The surface this nanobody covers is a patch of β-strands and flanking loops on a DUF2147 domain-containing protein from Pseudomonadota. It mixes aromatic and aliphatic side chains with polar and charged ones.

Target sequence: MRFYCLALLAALPAAAHAAEPITGQWVTKEAKAIVTIAPCGGGLLCGKVTKALKPFTEGNGLDIRNPDPALRTRPIVGLTILSGFKDTGRDWRGRIYNPEEGRDYRSILRRLPDGSLEVKGCWGIFCQTQNWKAVR

Starting nanobody: EVQLVESGGGLVQPGRSLTLSCAASGFTVSSYLMGWYRQAPGKQRELVAAIYGGRIEYADSVKGRFTISRDNAKNSIYLQMNSLRPEDTALYYCARIDDLMPSLPDIVWGQGTQVTVSS

In silico complex, binder last:
Amino acid sequence: MRFYCLALLAALPAAAHAAEPITGQWVTKEAKAIVTIAPCGGGLLCGKVTKALKPFTEGNGLDIRNPDPALRTRPIVGLTILSGFKDTGRDWRGRIYNPEEGRDYRSILRRLPDGSLEVKGCWGIFCQTQNWKAVR
Amino acid sequence: EVQLVESGGGLVQPGRSLTLSCAASGFTVSSYLMGWYRQAPGKQRELVAAIYGGRIEYADSVKGRFTISRDNAKNSIYLQMNSLRPEDTALYYCARIDDLMPSLPDIVWGQGTQVTVSS
Repeated sequence: MRFYCLALLAALPAAAHAAEPITGQWVTKEAKAIVTIAPCGGGLLCGKVTKALKPFTEGNGLDIRNPDPALRTRPIVGLTILSGFKDTGRDWRGRIYNPEEGRDYRSILRRLPDGSLEVKGCWGIFCQTQNWKAVR
Repeated sequence: EVQLVESGGGLVQPGRSLTLSCAASGFTVSSYLMGWYRQAPGKQRELVAAIYGGRIEYADSVKGRFTISRDNAKNSIYLQMNSLRPEDTALYYCARIDDLMPSLPDIVWGQGTQVTVSS
């Protein structure tokens, strides 16, 4: 009497899932600026500072900390600070530029159920999170 | 009122050690994410070490050579830099990191202390 254990691995189709849309205008933490998120090619999303609501602390509103000296005279208004955001099904992942440092960090964007935008920035094990409010 | 004052920089030979100090006033260092950044001429300012509570993170370029520490009684953080290399030459900044992202602007900086590693 021969007993064969046939393990049938049924490959269930993974449901394709798109992350909640994040395009539009967003008011940053403490109402300092408006960032507009829009497509920037290749299925990616990018975000520009489109309005200053409060004065920037230094540099007369210019990108003075940028590592490229030729870029230090750029206004922060008009600057892309969210770049290369790819839909992962649960969220959007890309990079966030901090003009205060002249550096970017790994970033995760997610639309919350209340309609706000969760904005996460990470360096190693340290992550910090902001919530940005939608502009109508 | 919030201030960070770095000290301990200098000129050292490769393979030697330095200890940087950062004295904080106007806030309690143990309540914040604190870090050391460095900037070499013509390069991007980079976070090299950070501490919050019992957790510590290092940039790969300094791991195993640099040690961050905090003394709560002195309201200070330190950077012990061992096995120094010419590429560690930079202006070193102490920072209170309220937010890594542009909640623009949200990092409190010191004035920096120069470290120069050369023969």

All structures and outcomes here are computed, reflecting the predicted quality of the interface without support from experiment. Residues are numbered sequentially along each chain, not by an antibody scheme. Each variant carries one new binder mutation and is ranked against the incumbent, the best design so far. A mutation is carried forward only if its variant becomes the incumbent.

## Pro105→Glu

Pro105, in the binder's CDR3 loop, rests against target Glu100 and makes a backbone hydrogen bond to target Lys32. Is Pro105→Glu bad news for predicted binding?

No, it is good news, and this variant becomes the incumbent. The glutamate lies against target Lys32 and bonds through its backbone to Glu100, although it sits near the like-charged Glu30. Binder Pro102 and Leu104 gain backbone hydrogen bonds while Asp106 loses a salt bridge, so removing the proline may help by letting the loop resettle.

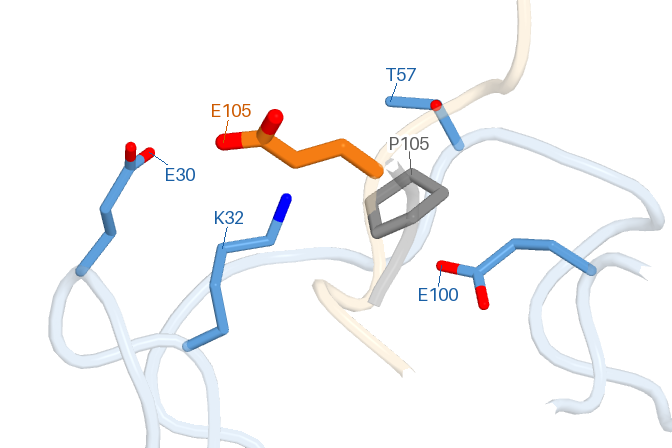
Pro105→Glu, with the old side chain gray, the new one orange, and target Glu30, Lys32, Thr57 and Glu100 blue. The close-ups each come from a single predicted structure, whose polar contacts are dashed; the description keeps to bonds found in a majority of the models.

## Glu57→Lys

Glu57, in CDR2, lies along the target stretch from Trp123 to Phe126. What happens to binding if we go with Glu57→Lys?

It is predicted to get far weaker, and no reliable bound arrangement emerges. The glutamate has no salt bridge to lose, so its contacts do not readily explain why reversing the charge costs so much.

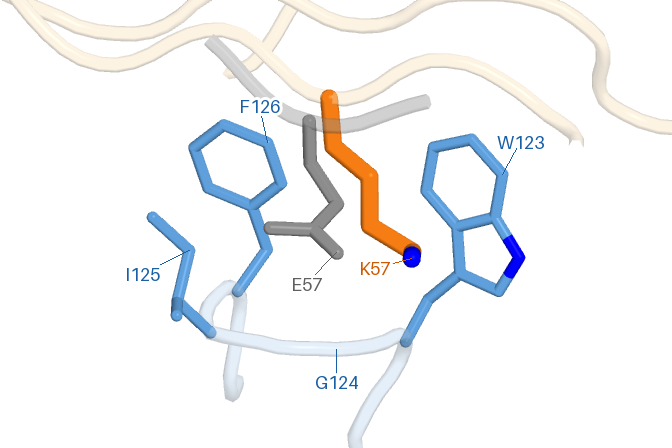
Glu57→Lys beside target Trp123, Gly124, Ile125 and Phe126.

## Ile56→Met

Ile56, also in CDR2, only grazes target Ile125 and Phe126. Briefly: Ile56→Met and binding?

No real predicted effect, so the incumbent stays. Methionine skims the same residues, suggesting that this side chain is too peripheral to matter much.

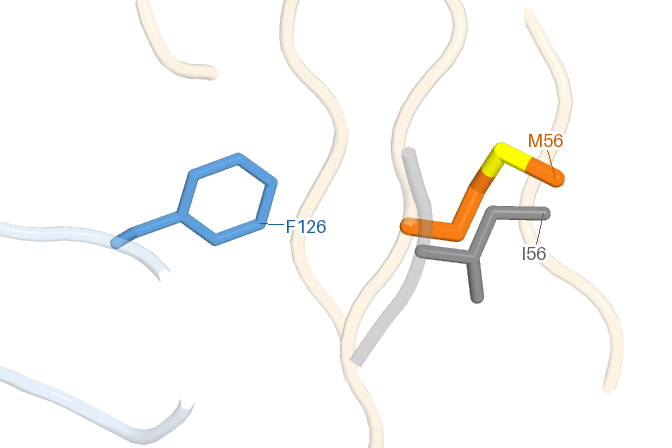
Ile56→Met near target Phe126.

## Leu104→Ile

Leu104, in CDR3, leans on target Lys32 and Phe56, and its backbone bonds to target Lys32 and Glu100. Would dropping Leu104→Ile from the panel mean missing a better binder?

No, predicted binding declines. Isoleucine keeps the packing but loses both hydrogen bonds. Its branch sits closer to the main chain, which may restrict the loop's shape.

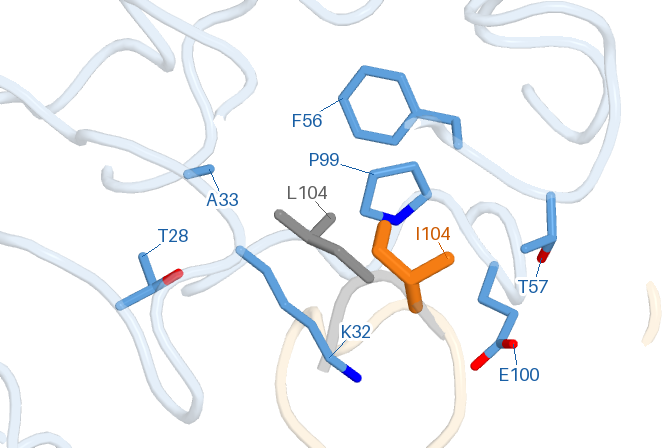
Leu104→Ile among target residues including Lys32, Phe56 and Glu100.

## Leu104→Val

The incumbent still has Leu104 against target Lys32 and Phe56. May I ask whether Leu104→Val is bad news for binding?

Yes, the prediction is worse. Valine merely brushes target Phe56, Thr57 and Glu100. Both replacements branch at the β-carbon and lose the backbone bonds, so shape seems to matter here beyond being hydrophobic.

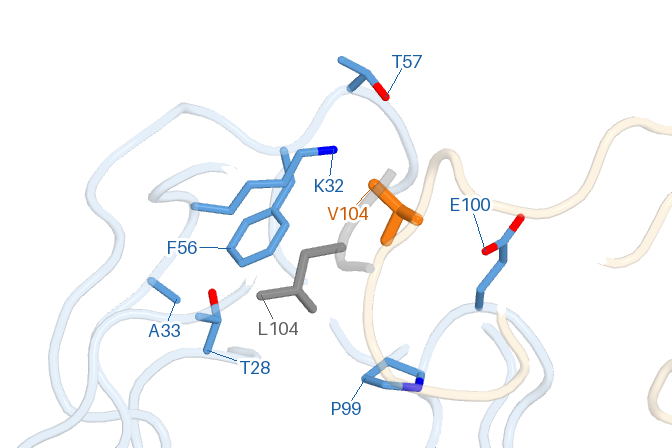
Leu104→Val among target residues including Lys32, Phe56, Thr57 and Glu100.

## Ile107→Arg

Ile107, late in CDR3, sits against target Glu100. What happens to binding with Ile107→Arg?

It improves greatly in the prediction, giving a new incumbent. Arginine lies against target Glu101 and forms a salt bridge with it, while several hydrogen bonds rearrange elsewhere. A long, positive side chain probably suits this acidic loop better than a hydrocarbon does.

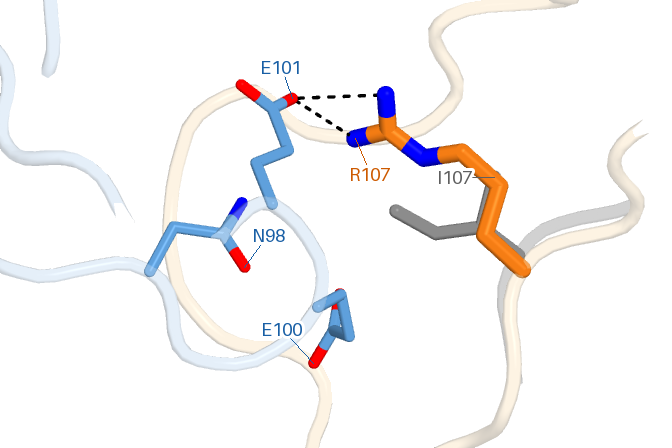
Ile107→Arg beside target Asn98, Glu100 and Glu101.

## Leu100→Asp

Leu100, in CDR3, nestles against target Tyr105, Cys122 and Trp123, with backbone bonds to target Asn98 and Gln128. In short: Leu100→Asp and binding?

It severely impairs predicted binding, leaving no dependable model of the complex. The likely cost is pulling a charge out of water into largely nonpolar surroundings while giving up leucine's packing.

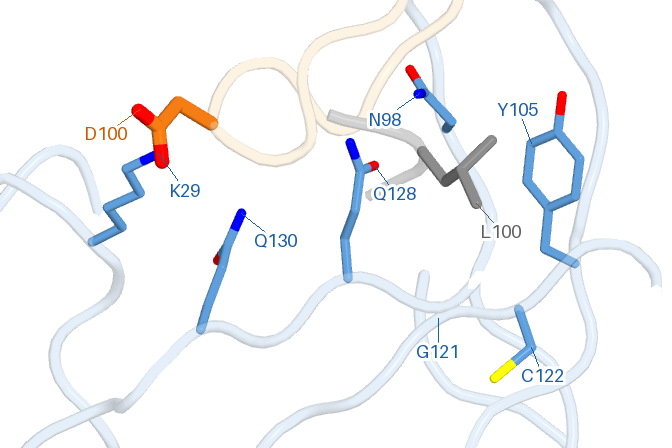
Leu100→Asp, with the variant laid onto the earlier design's pose, near target Asn98, Tyr105, Cys122 and Gln128.

## Met101→His

Met101, in CDR3, stretches across target Ile96, Val119 to Gly121, and Gln128 to Gln130, and its backbone bonds to target Asn98. If we skip Met101→His, do we miss a better binder?

No, modelled binding falls. Histidine gains a hydrogen bond to target Gln130 but loses the Asn98 bond and the contact with Val119 to Gly121. A rigid ring probably follows these strands less well than a flexible chain.

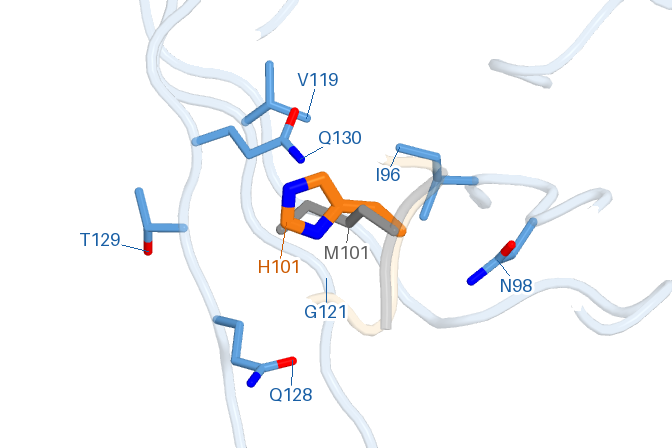
Met101→His against target residues including Ile96, Val119, Gly121 and Gln130.

## Asp106→Asn

Asp106, in CDR3, touches target Thr57 and bonds to it through the backbone, close to the negative charge of target Glu58. Is Asp106→Asn bad news for binding?

Yes, predicted binding is weaker. Asparagine removes the like-charge pairing and adds hydrogen bonds to target Thr57 and the Glu58 backbone. However, binder Glu57 and Leu104 each lose a bond to the target's backbone, which may outweigh the local gains.

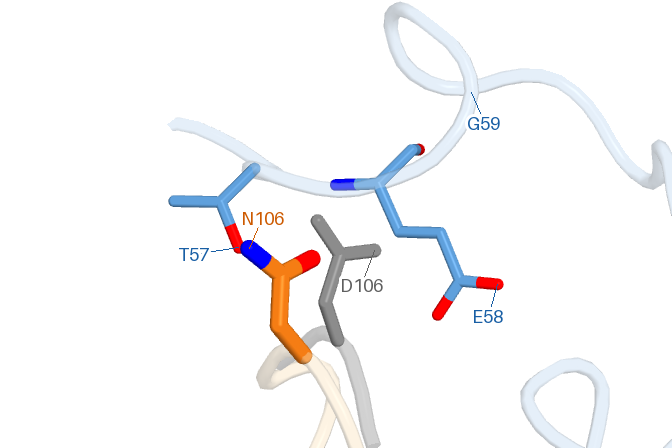
Asp106→Asn beside target Thr57, Glu58 and Gly59.

## Ala59→Ser

Ala59, in CDR2, hardly reaches target Trp123. What happens to binding if we choose Ala59→Ser?

Nothing really; the prediction is roughly unchanged and the incumbent stays. Serine makes the same faint contact, so its hydroxyl seems to have little to do.

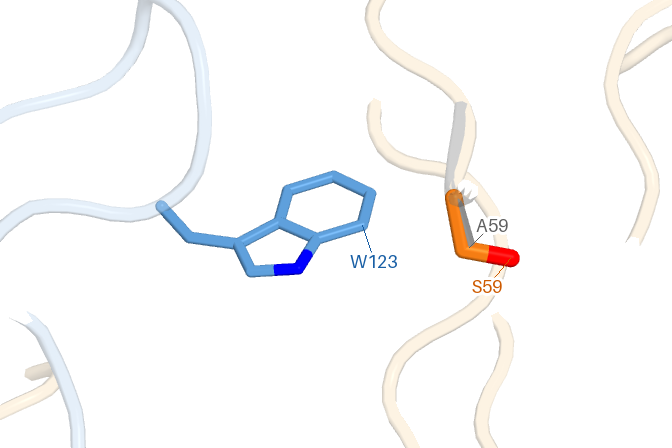
Ala59→Ser near target Trp123.

## Pro102→Ser

Pro102, in CDR3, rests on target Ile96, Asn98 and Pro99, with a backbone bond to target Gln130. Briefly: Pro102→Ser and binding?

It greatly improves predicted binding, and the variant takes over as incumbent. Serine trades those contacts for a backbone bond to target Asn98. Binder Leu104 bonds to the backbone of target Glu100, and framework Gln44 to that of target Arg65, though framework Tyr37 loses target Glu101. Releasing proline's ring constraint may let the binder seat itself better.

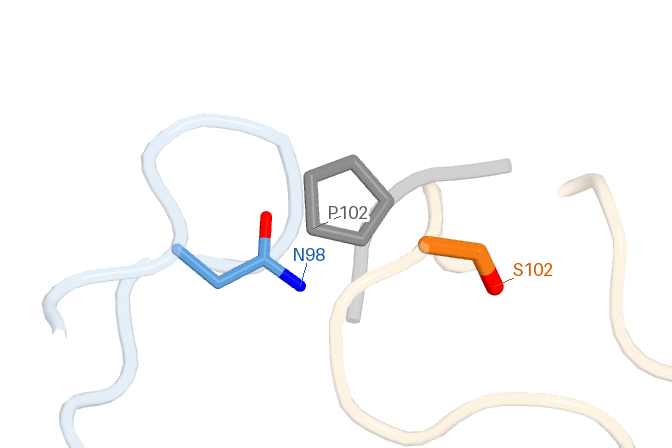
Pro102→Ser, with the old binder laid onto the new pose, beside target Asn98.

## Ile97→Tyr

Ile97, early in CDR3, meets target Gln128 through a backbone hydrogen bond. Would leaving out Ile97→Tyr cost us a better binder?

No, predicted binding declines sharply, and the binder cannot be placed with confidence. The bulky ring may distort the base of the loop, though the contacts cannot confirm this.

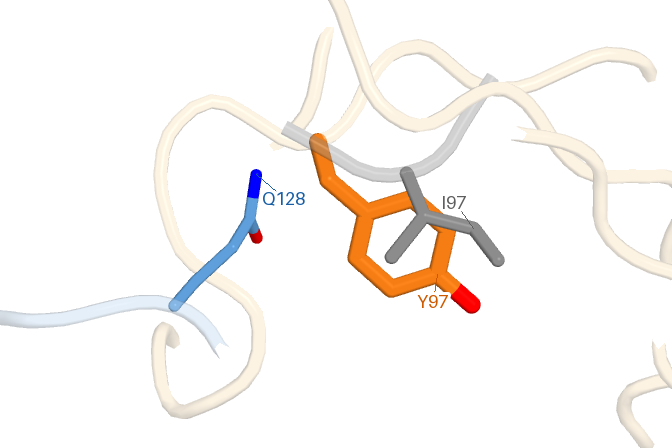
Ile97→Tyr near target Gln128.

## Asp99→Ser

Asp99, in CDR3, forms a salt bridge with target Lys29 and a hydrogen bond with target Gln130. May I ask whether Asp99→Ser is bad news?

Yes, very bad news for predicted binding. Serine loses both interactions and only grazes target Gln128 and Gln130. It probably lacks both the charge and the reach this site calls for.

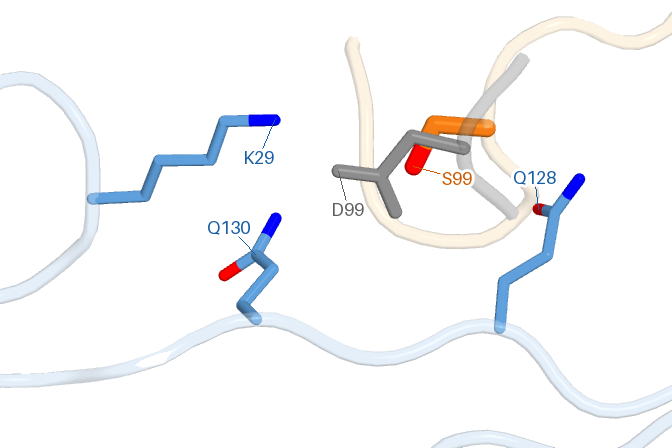
Asp99→Ser beside target Lys29, Gln128 and Gln130.

## Arg107→His

The incumbent's Arg107 holds a salt bridge to target Glu101. What happens to binding if we go with Arg107→His?

It is expected to get weaker. Histidine, shorter and mostly uncharged at neutral pH, keeps no consistent contact with the target. This supports the idea that arginine helps through its length and charge.

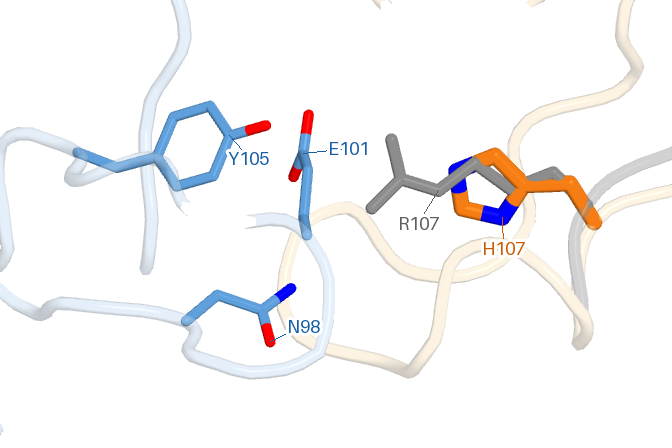
Arg107→His near target Asn98, Glu101 and Tyr105.

## Met101→Arg

Binder Met101 still spans target Ile96, Val119 to Gly121, Thr129 and Gln130. In a word or two: Met101→Arg and binding?

Greatly impaired, in the prediction. Arginine makes hydrogen bonds to target Asn98, Val119 and Gln128, but packs against only Thr129 and Gln130. As with histidine, polar bonds seem a poor exchange for methionine's broad nonpolar fit.

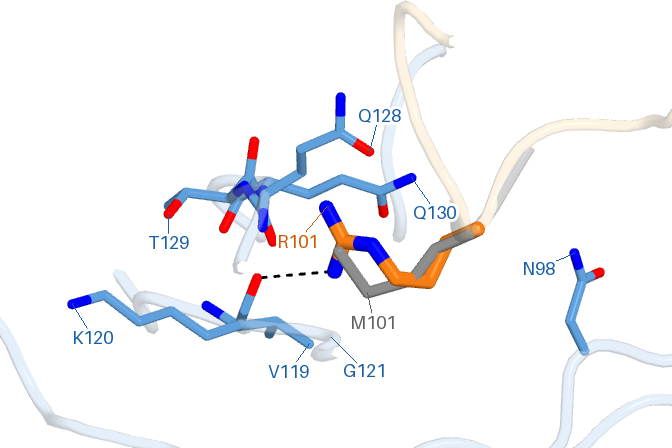
Met101→Arg among target residues including Asn98, Val119, Gln128 and Gln130.

## Glu105→Ser

Binder Glu105 now touches target Thr57 and forms a salt bridge with target Arg65, near the like-charged Glu58. Would dropping Glu105→Ser mean missing a better binder?

No, it is predicted to bind about the same, so glutamate stays. Serine has no lasting target contact. The lost attraction and repulsion may cancel, and the earlier gain here may owe more to removing proline than to adding glutamate.

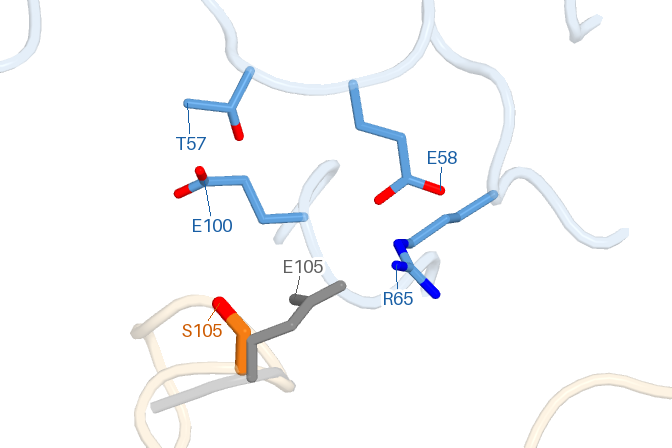
Glu105→Ser near target Thr57, Glu58, Arg65 and Glu100.

## Ser103→Glu

Ser103, in CDR3, lies against target Glu100. Is Ser103→Glu bad news for binding?

Yes, computed binding worsens. The glutamate gains a salt bridge with target Lys32 but brings its charge close to target Glu100, which loses its backbone bond to binder Leu104. Repulsion and the lost bond probably outweigh the new pairing.

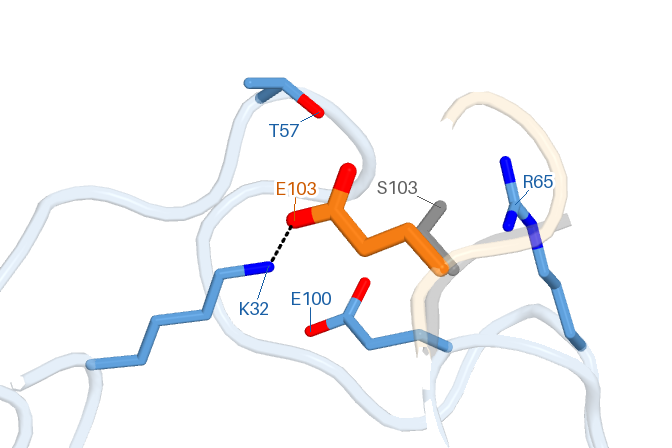
Ser103→Glu near target Lys32, Thr57, Arg65 and Glu100.

## Leu100→Gly

Binder Leu100 remains tucked against target Tyr105, Cys122 and Trp123. What happens to binding with Leu100→Gly?

It gets far weaker in the prediction, with no trustworthy placement on the target. Glycine adds no charge, so this result and the aspartate one together suggest that leucine's nonpolar bulk itself matters.

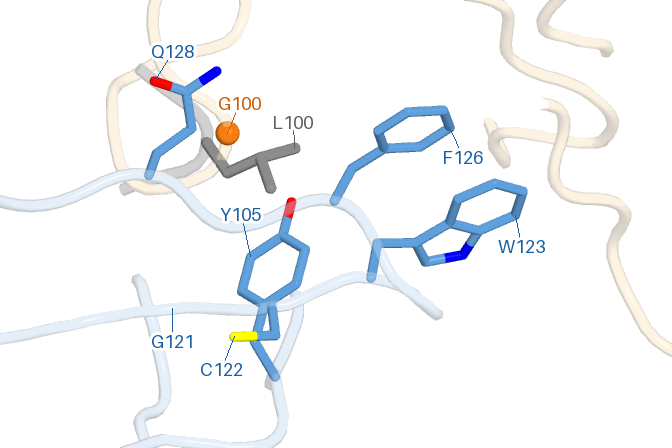
Leu100→Gly among target residues including Tyr105, Cys122 and Trp123.

## The top-ranked design and what the target favors

The best design of the series carries Pro102→Ser, Pro105→Glu and Ile107→Arg. Its interface is confidently predicted and ranks far above that of the start.

Final sequence: EVQLVESGGGLVQPGRSLTLSCAASGFTVSSYLMGWYRQAPGKQRELVAAIYGGRIEYADSVKGRFTISRDNAKNSIYLQMNSLRPEDTALYYCARIDDLMSSLEDRVWGQGTQVTVSS

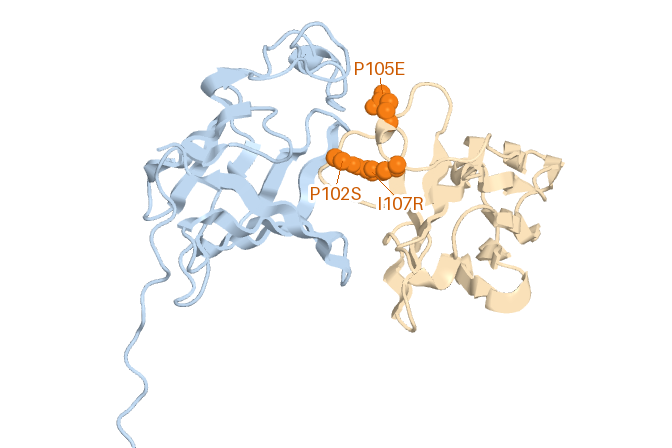
The whole final complex, with the target pale blue, the binder pale orange and the side chains that differ from the start as orange spheres.

The predictions favor a binder anchored by CDR3. They favor an acidic Asp99 facing target Lys29, a hydrophobic Leu100 against target Tyr105 and Trp123, a flexible, nonpolar Met101 across the strands, and a long, positive Arg107 reaching target Glu101. In CDR2, which covers target Trp123 to Phe126, they strongly prefer glutamate to lysine at position 57.

Backbone fit appears to matter too. The modelled binder does better with serine at 102 and glutamate or serine at 105 than with the prolines, and better with leucine at 104 than with a β-branched residue. Its positions 56 and 59 tolerate the mild changes tried.

The predictions disfavor removing the binder's packing at 100 or 101, a bulky ring at 97, the loss of charge at 99, 106 or 107, and an acid at 103 beside target Glu100. An added hydrogen bond or salt bridge should always be weighed against the packing and backbone contacts it displaces.